A lone tryptophan in a loop marks this site on the Stress responsive A/B Barrel Domain protein, a surface otherwise built from helices and a stretch of strand. The binder is an antibody Fv. The structures and binding effects described here, however plausible, are computed and not measured.

Target sequence: MTEQTRRSFLGRLAKGAALGGLLLLPGQPASAGSAKKGFIHQVYFWLRKPENEQDKARLLEGLRMLSKVKTIREYHIGVPAGATRDVVDASYAISWMLVFKDKAAQDAYQVDPIHLKFVEEYSALWSKVVVYDSIAVE

Starting design: VH: QVQLVQSGAEVKKPGASVKVSCKAFGYTSTPILMHWVRQAPGQGLEWVGWILPEFGKTNYAQKFQGRVTMTRDTSISTAYMELSRLRSDDTAVYYCARRLIYEGGKLIWGQGTMVTVSS VL: DIQMTQSPSSVSASVGDRVTIACRASESIGTFLNWYQQRPGKAPQLLIYAASYLASGVPSRFSGSGSGTDFTLTINSLQPEDFATYYCQQTLTTSPTFGGGTKLEIK

Computed backbone of the complex, before any changes:
């Protein structure tokens, strides 16, 4: 094994650990810092009818009910903040951010009857959903 | 293109069991219910139960408690419904169905599996 | 279980007609009601969710209304492809139940 190959391999491991949710490394341990700083579940919704205020209001109604799930530590329901820089994706209609204690709390949220009902009843309002899940490294 | 494909028709005798499969093709990234619904010849739709495949959680109609078991194998994107102690009135087409969240919540159905129970 | 009752059990109508189908729940279900269309030999297709919202690709001649216990599906200006059986379903509980169906036949 050459020096170049060994350094390349170590570089990929470091970048793999930094690549987050799309390329999860096998056996990532839960750390004391990760458990303490929680699990973040971020969701972005695009509406089928983007300018329809009634549809937007109905989605907000559904999210307010969804916020009642007991395992949610903290939540935020938002709209695009109005920034216009090229790196800012402001094309979504509604953002939904959750903080959970840990992955087990997020798993409990996923199977909660309120969440299952939300998906069944409100999912026809949106054309696209993007989800980012993360755990703390610091 | 997301699609649900079910196993083929079955002919069974009373007292036997049947296991119907439903394989999902296409992309899915959010836990959603897989429903099972049946329809006896010339009759209406009857909800049998659901499974949440990612977690294995199930819920069955009272009529089927103790006779139905829903399982899945996530490695091959397949859900199963097994019905035991078959009776002639279990003769029906059995459908699986699920919602496509990323395509405007479109509900898609499998093609149905005919289960015939006869002496 | 919540009982769902549809009326009529069948209706005969002509192309161009307006048809109304009723569905009643044994207890209040808010707006947690779906409507399905099933053509002969085919799997059911979702028409309406949450009592009044049209599913993707459903023509605007279909509409739903109601809340609580009483719901209606209306089809304006019937087309030949609309002759099918229609089902309501409550989705309030984790054990969703269907109505008995309404068969829409060509006169």
């Amino acid at each position: 094994m050459t020096e170049q190959t060994r350094r390349s391999f170590l570089g990929r491991l470091a970048k793999g650990a930094a690549l987050g949710g799309l390329l999860l490394l096998p056996g990532q341990p839960a750390s004391a810092g990760s458990a303490k700083k929680g699990f973040i579940h971020q969701v972005y919704f695009w509406l089928r009818k983007p300018e329809n205020e009634q549809d937007k209001a109905r989605l907000l109604e559904g999210l307010r009910m969804l916020s009642k799930v007991k395992t949610i530590r903290e939540y935020h329901i938002g709209v695009p903040a109005g920034a216009t820089r090229d790196v800012v994706d402001a094309s979504y209609a509604i953002s939904w951010m959750l903080v959970f204690k840990d992955k087990a709390a997020q798993d409990a949220y996923q199977v909660d009857p309120i969440h299952l009902k939300f998906v069944e009843e409100y999912s026809a309002l949106w054309s696209k959903v993007v989800v980012y899940d993360s755990i703390a490294v610091e | 293109q997301v699609q649900l494909v079910q196993s083929g028709a079955e002919v069974k005798k009373p007292g036997a069991s049947v296991k119907v499969s439903c394989k999902a093709f296409g992309y899915t990234s959010t836990p959603i219910l897989m429903h099972w619904v049946r329809q006896a010849p010339g009759q209406g739709l009857e909800w049998v139960g659901w499974i949440l495949p990612e977690f294995g959680k199930t819920n069955y109609a009272q009529k089927f408690q103790g006779r139905v078991t829903m399982t899945r194998d996530t490695s091959i994107s397949t859900a199963y419904m097994e019905l035991s102690r078959l009776r002639s009135d279990d003769t029906a087409v059995y459908y699986c169905a699920r919602r496509l969240i990323y395509e405007g919540g479109k509900l898609i159905w499998g093609q149905g599996t005919m289960v015939t129970v006869s002496s | 279980d919540i009982q769902m009752t549809q009326s009529p059990s069948s209706v005969s109508a002509s192309v161009g007609d307006r048809v109304t189908i009723a569905c009643r729940a044994s207890e209040s279900i808010g707006t947690f009601l779906n409507w399905y269309q099933q053509r002969p030999g085919k799997a059911p297709q979702l028409l309406i969710y949450a009592a009044s919202y049209l599913a993707s690709g459903v023509p605007s001649r279909f509409s739903g209304s109601g809340s609580g216990t009483d719901f209606t599906l209306t089809i304006n200006s019937l087309q030949p492809e609309d002759f099918a059986t229609y089902y309501c379903q409550q989705t309030l509980t984790t054990s969703p139940t269907f109505g008995g169906g309404t068969k829409l036949e060509i006169k």

Binder residues are marked HC (heavy chain) or LC (light chain), and unmarked residues belong to the target. Numbering runs sequentially along each chain and follows no antibody scheme. At the start, the HC loops cover the site from Asp107 to Val129, while the LC meets Arg58 and the helix around Glu121.

## LC position 92

What happens on changing LC Leu92 to Tyr in CDR-L3? The mutant is predicted to bind much more tightly, and the mutation is kept. Leucine only grazes Lys117, whereas tyrosine hydrogen-bonds to it through its own backbone. HC Ile101 also gains contact with Ser123, and LC Thr94 with Pro113, so the ring may help by settling the loop against the helix.

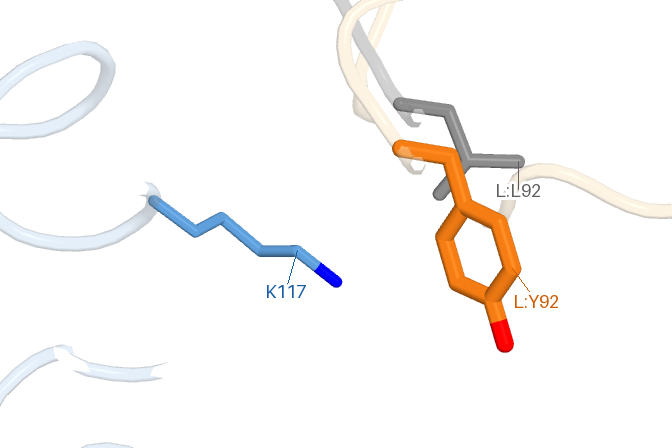
LC Leu92 to Tyr is shown beside Lys117, with the old side chain gray, the new one orange and the target blue. Each close-up shows one of several predicted models, with close polar atoms joined by dashes; a bond that most other predictions lack is treated as absent in the text.

## HC 55 and LC 53

How does HC Phe55 to Ser fare together with LC Tyr53 to Ile? The pair gives a large predicted loss. In CDR-H2 the phenylalanine rests on Asp107, Gln110 and Val111, and in CDR-L2 the tyrosine lies against Arg58. With both rings gone the binder cannot be placed reliably, and either mutation could be responsible.

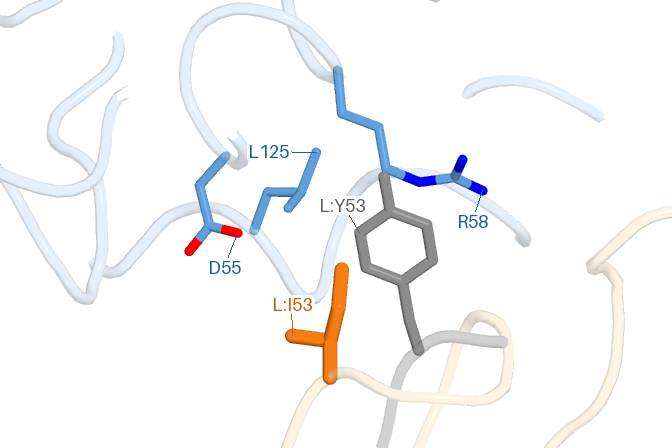
LC Tyr53 to Ile is shown with Asp55, Arg58 and Leu125.

## HC position 29

What does HC Ser29 to Phe do in CDR-H1? It is predicted to weaken binding sharply. Neither residue touches the target steadily, yet the binder shifts: HC Ile101 leaves Val119, and HC Lys57 gains a hydrogen bond to the Val111 backbone. The bulky ring may act indirectly by reshaping its loop.

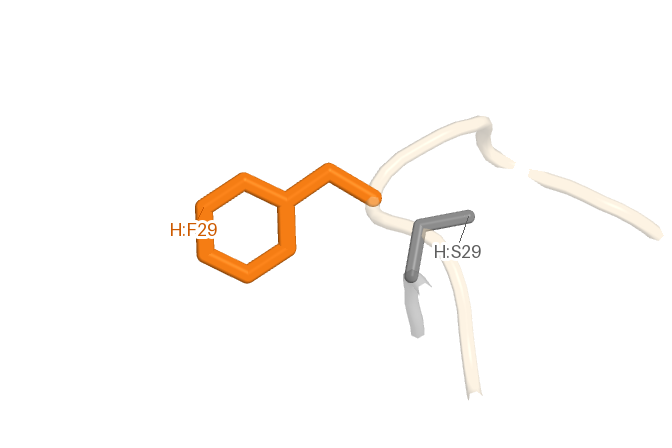
HC Ser29 to Phe has no target residue near enough to draw.

## HC position 99

And HC Arg99 to Ser, in CDR-H3? This mutant greatly underperforms in silico. Arginine lies against Glu120 and hydrogen-bonds to its backbone, while serine yields no dependable model of the complex. It is probably too short to reach the helix.

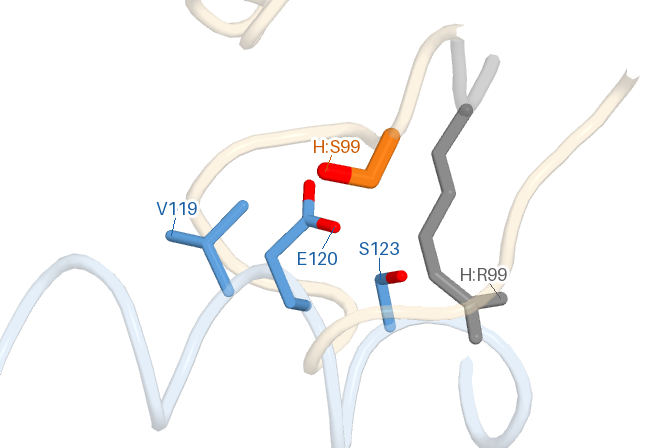
HC Arg99 to Ser is overlaid on the earlier pose, near Val119, Glu120 and Ser123.

## HC 55 and LC 31

What comes of HC Phe55 to Gly with LC Thr31 to Ser? The mutant is predicted to bind more weakly. Glycine gives up the packing on Asp107, Gln110 and Val111, and the CDR-L1 serine loses a faint touch on Arg58. HC Pro31 moves onto Gln110 and Val111, but HC Trp50 leaves Leu116, among other changes. The missing ring is the likelier cause, though this pair cannot show it.

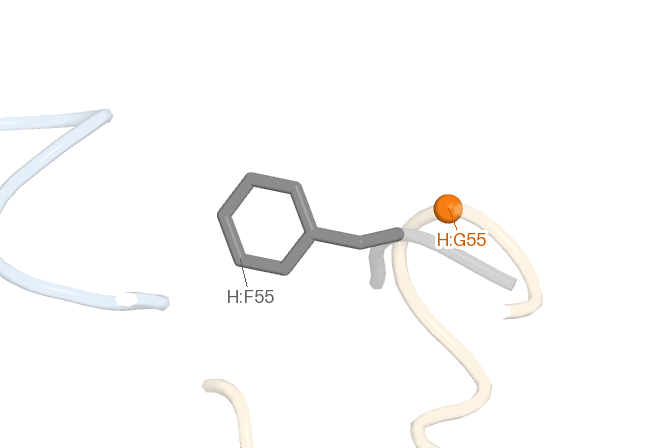
HC Phe55 to Gly is shown with the old binder overlaid on the new pose and no target residue within drawing range.

## HC position 52

Does HC Leu52 to His, in CDR-H2, make a difference? Predicted binding is about the same, so leucine stays. Histidine keeps the contact with Val111 but loses Leu116. Meanwhile HC Leu33 picks up Leu116 and HC Lys57 hydrogen-bonds to the Val111 backbone, which may even out the exchange.

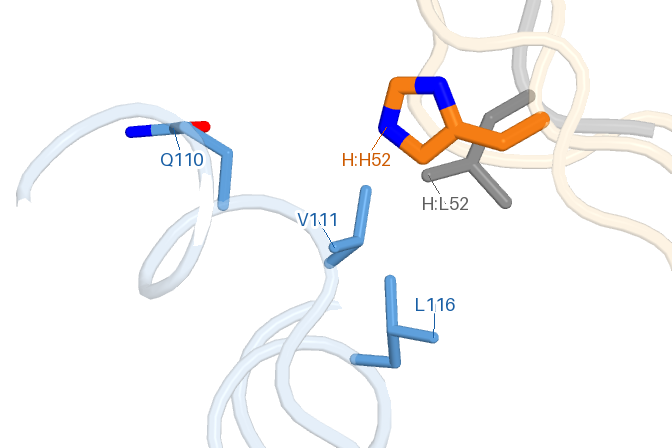
HC Leu52 to His appears with Gln110, Val111 and Leu116.

## LC position 53

How does LC Tyr53 to Glu perform? A large predicted loss follows. The tyrosine lies against Arg58, and with glutamate no trustworthy arrangement emerges. Although an acid could pair with arginine, this spot seems to prefer a broad ring.

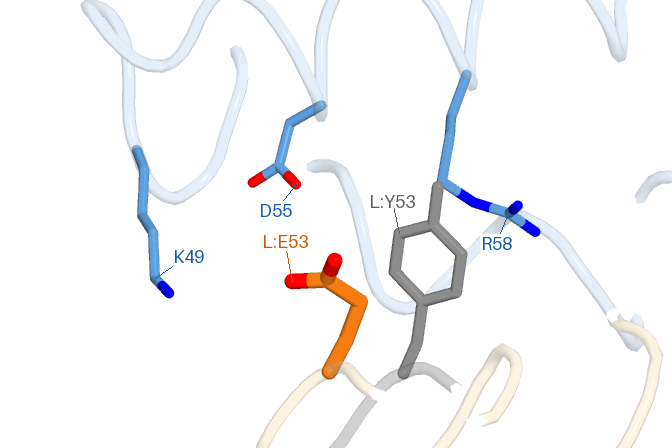
LC Tyr53 to Glu is drawn with Lys49, Asp55 and Arg58.

## HC 32 and LC 32

What about HC Ile32 to Leu with LC Phe32 to Met, in CDR-H1 and CDR-L1? Together they are predicted to weaken binding greatly. Leucine keeps Val119 and adds His115, while methionine keeps Lys117 and Glu121 but loses Tyr122. HC Arg99 trades its hydrogen bond to the Glu120 backbone for a salt bridge, and HC Ile101 shifts its packing from Ser123 to Trp126. These modest exchanges do not explain so large a loss.

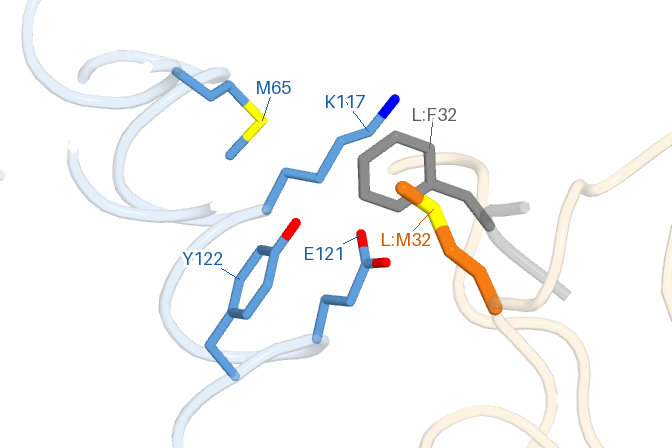
LC Phe32 to Met is shown among Met65, Lys117, Glu121 and Tyr122.

## HC 57 and LC 91

Where do HC Lys57 to Leu and LC Thr91 to His lead? In silico, the mutant underperforms the best design so far by a wide margin. The CDR-H2 lysine only brushes Val111, but the CDR-L3 threonine hydrogen-bonds to Glu121. The new placement is uncertain. Histidine may crowd a spot suited to a small hydroxyl, though its effect is not isolated.

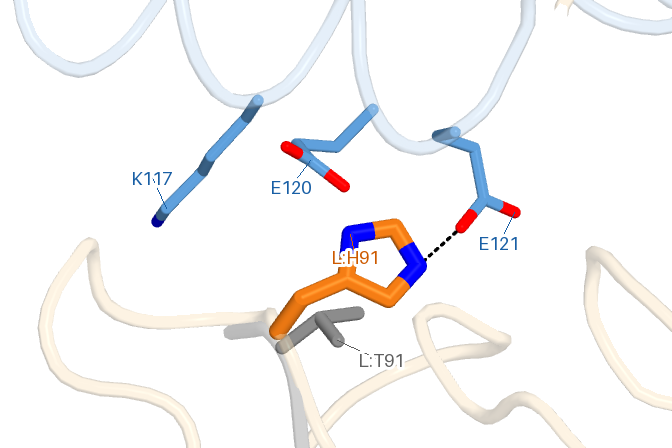
LC Thr91 to His appears beside Lys117, Glu120 and Glu121.

## HC 52 and HC 99

What is the effect of HC Leu52 to Thr with HC Arg99 to Tyr? The pair is predicted to strengthen binding, and both mutations are carried forward. Threonine keeps Leu116 but loses Val111. Tyrosine still lies against Glu120, without arginine's hydrogen bond, which suggests that the bond is dispensable here.

Elsewhere HC Leu33 gains Leu116, HC His35 meets Glu120, and HC Lys57 hydrogen-bonds to the Val111 backbone. Neither mutation can be credited alone.

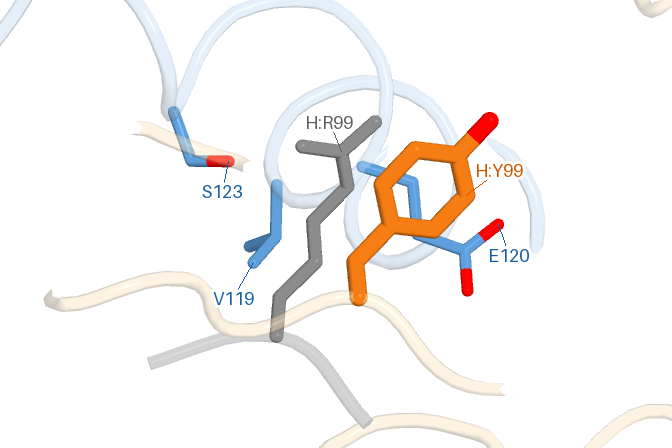
HC Arg99 to Tyr is drawn with Val119, Glu120 and Ser123.

## HC position 55

How does HC Phe55 to Gly do on its own? This mutant is predicted to bind far more weakly. In the best design so far the ring covers Gln110 and Val111, and without it no reliable complex is found. Glycine probably costs both packing surface and loop stiffness.

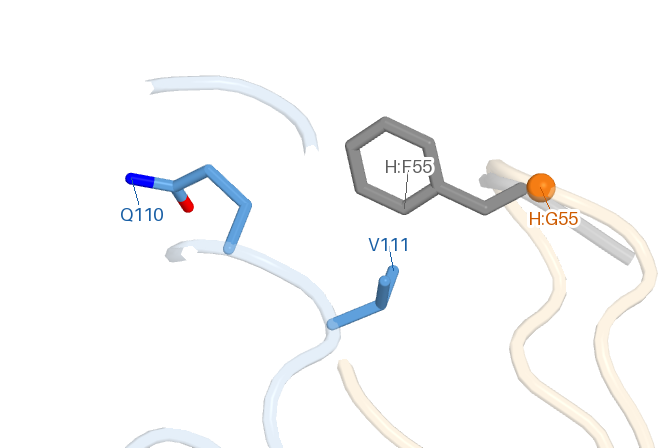
HC Phe55 to Gly is overlaid on the earlier pose, beside Gln110 and Val111.

## HC 33 and HC 101

What follows from HC Leu33 to Tyr with HC Ile101 to Leu? The result is a steep predicted loss. The CDR-H1 leucine touches Leu116 and Glu120, while the CDR-H3 isoleucine sits on Val119 and Ser123 and hydrogen-bonds through its backbone to Trp126. The mutant's contacts cannot be assigned with confidence. Added bulk or altered branching could each spoil a close fit.

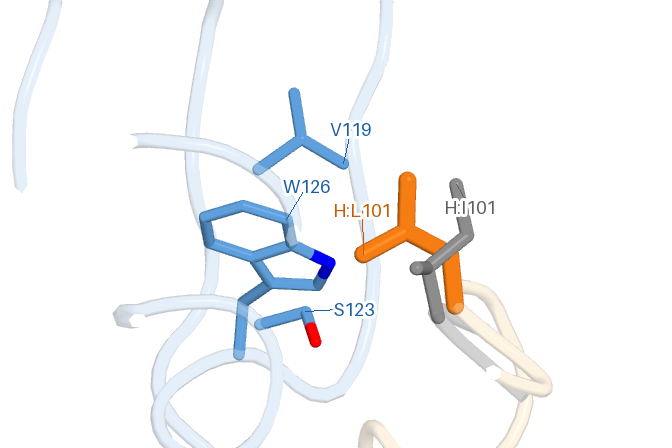
HC Ile101 to Leu is overlaid on the earlier pose, with Val119, Ser123 and Trp126.

## HC position 52 again

What does HC Thr52 to Tyr bring? It gives a predicted gain and is kept. Threonine reaches only Leu116, whereas tyrosine spans Gln110, Val111 and Leu116 and hydrogen-bonds to Gln110. HC Ile101 also gains Glu120, although HC Lys57 loses its hydrogen bond to Val111. A ring with a polar tip seems well matched to this partly hydrophobic, partly polar patch.

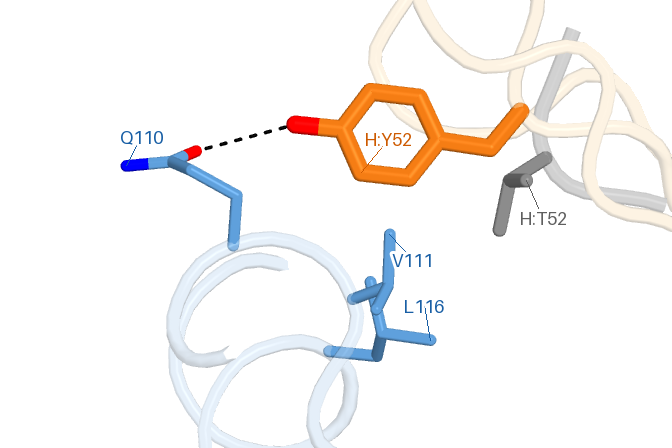
HC Thr52 to Tyr is shown with Gln110, Val111 and Leu116.

## HC 99 and LC 94

How do HC Tyr99 to Leu and LC Thr94 to Asp compare with the best design so far? They underperform heavily in silico. The tyrosine rests on Glu120 and the CDR-L3 threonine on Pro113, and their replacements give no convincing docked structure. Leucine may lack reach, or aspartate may bury a charge against proline.

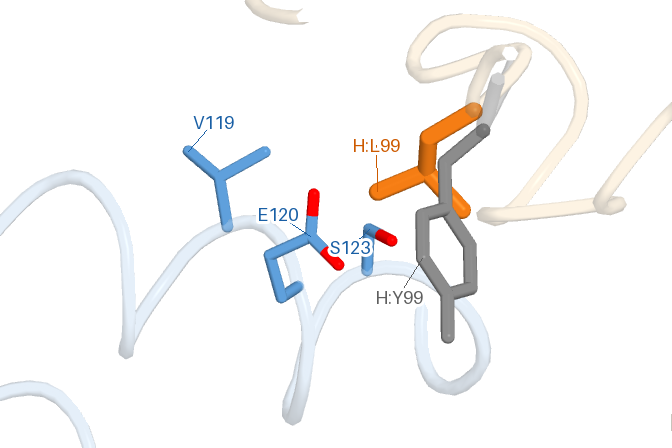
HC Tyr99 to Leu appears with Val119, Glu120 and Ser123.

## LC 50 and LC 56

What if CDR-L2 takes both LC Ala50 to Val and LC Ser56 to Thr? Binding is predicted to weaken severely. The alanine just reaches Arg58 and Glu121, and the serine has no lasting target contact. Valine may be too bulky, but the mutant's position on the target is unresolved and the cause stays open.

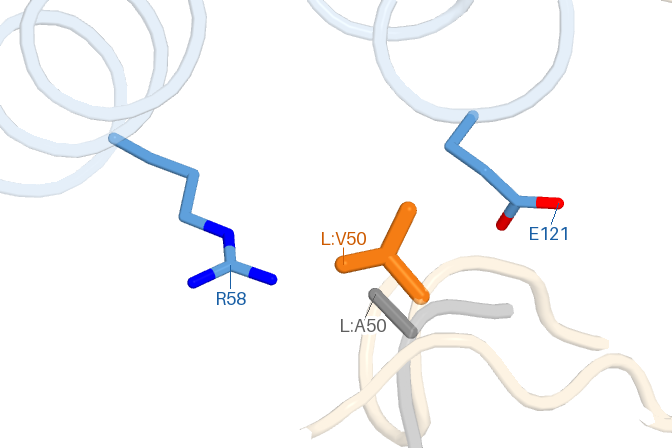
LC Ala50 to Val is drawn with Arg58 and Glu121.

## HC 52 and HC 104

What results from HC Tyr52 to Arg with HC Gly104 to Arg? The mutant is predicted to bind much more weakly. It replaces the ring that fits Gln110, Val111 and Leu116, along with a CDR-H3 glycine that skims Ser123, Ala124 and Trp126. No credible binding mode emerges, perhaps through lost packing, crowding or both.

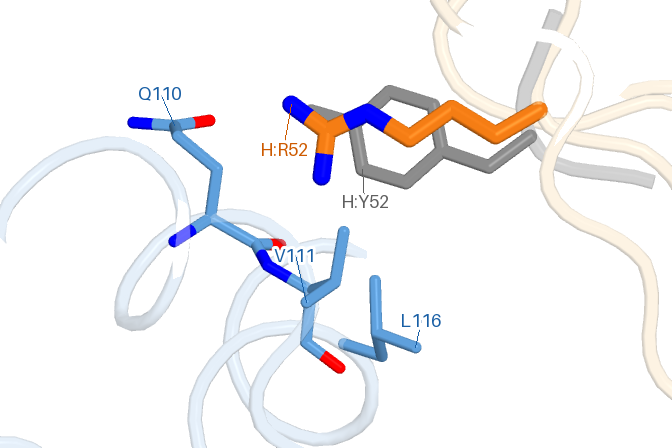
HC Tyr52 to Arg is overlaid on the earlier pose, near Gln110, Val111 and Leu116.

## The resulting design

The best design overall carries LC Leu92 to Tyr, HC Arg99 to Tyr and HC Leu52 to Tyr, the last by way of threonine. It is predicted to bind much more tightly than the start, with moderate confidence in the modelled interface.

Final design: VH: QVQLVQSGAEVKKPGASVKVSCKAFGYTSTPILMHWVRQAPGQGLEWVGWIYPEFGKTNYAQKFQGRVTMTRDTSISTAYMELSRLRSDDTAVYYCARYLIYEGGKLIWGQGTMVTVSS VL: DIQMTQSPSSVSASVGDRVTIACRASESIGTFLNWYQQRPGKAPQLLIYAASYLASGVPSRFSGSGSGTDFTLTINSLQPEDFATYYCQQTYTTSPTFGGGTKLEIK

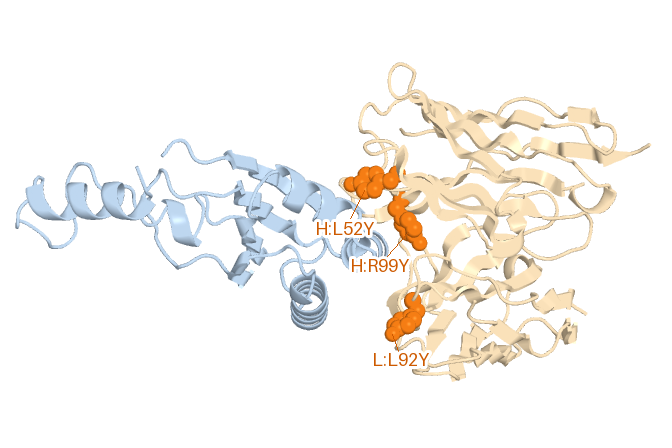
The final complex has the target in pale blue and the binder in pale orange, with side chains that differ from the start as orange spheres.

## What the target asks of a binder

The predictions favor aromatic rings laid across the target's helices. HC Tyr52 and HC Phe55 cover the patch around Gln110 and Val111, LC Tyr53 lies against Arg58, and LC Tyr92 meets Lys117 through its backbone. At HC 99 they favor a side chain long enough to reach Glu120, such as tyrosine or arginine.

The model also retains HC Leu33 and HC Trp50 on Leu116, HC Ile101 on Val119 and Trp126, and hydrogen bonds from HC His35 to Glu120 and from LC Thr91 to Glu121, though no mutant isolates these positions.

The predictions disfavor removing the ring at HC 55, serine at HC 99, glutamate at LC 53 and phenylalanine at HC 29. Paired mutants suggest, less firmly, avoiding extra bulk at HC 33, HC 104, LC 50 and LC 91.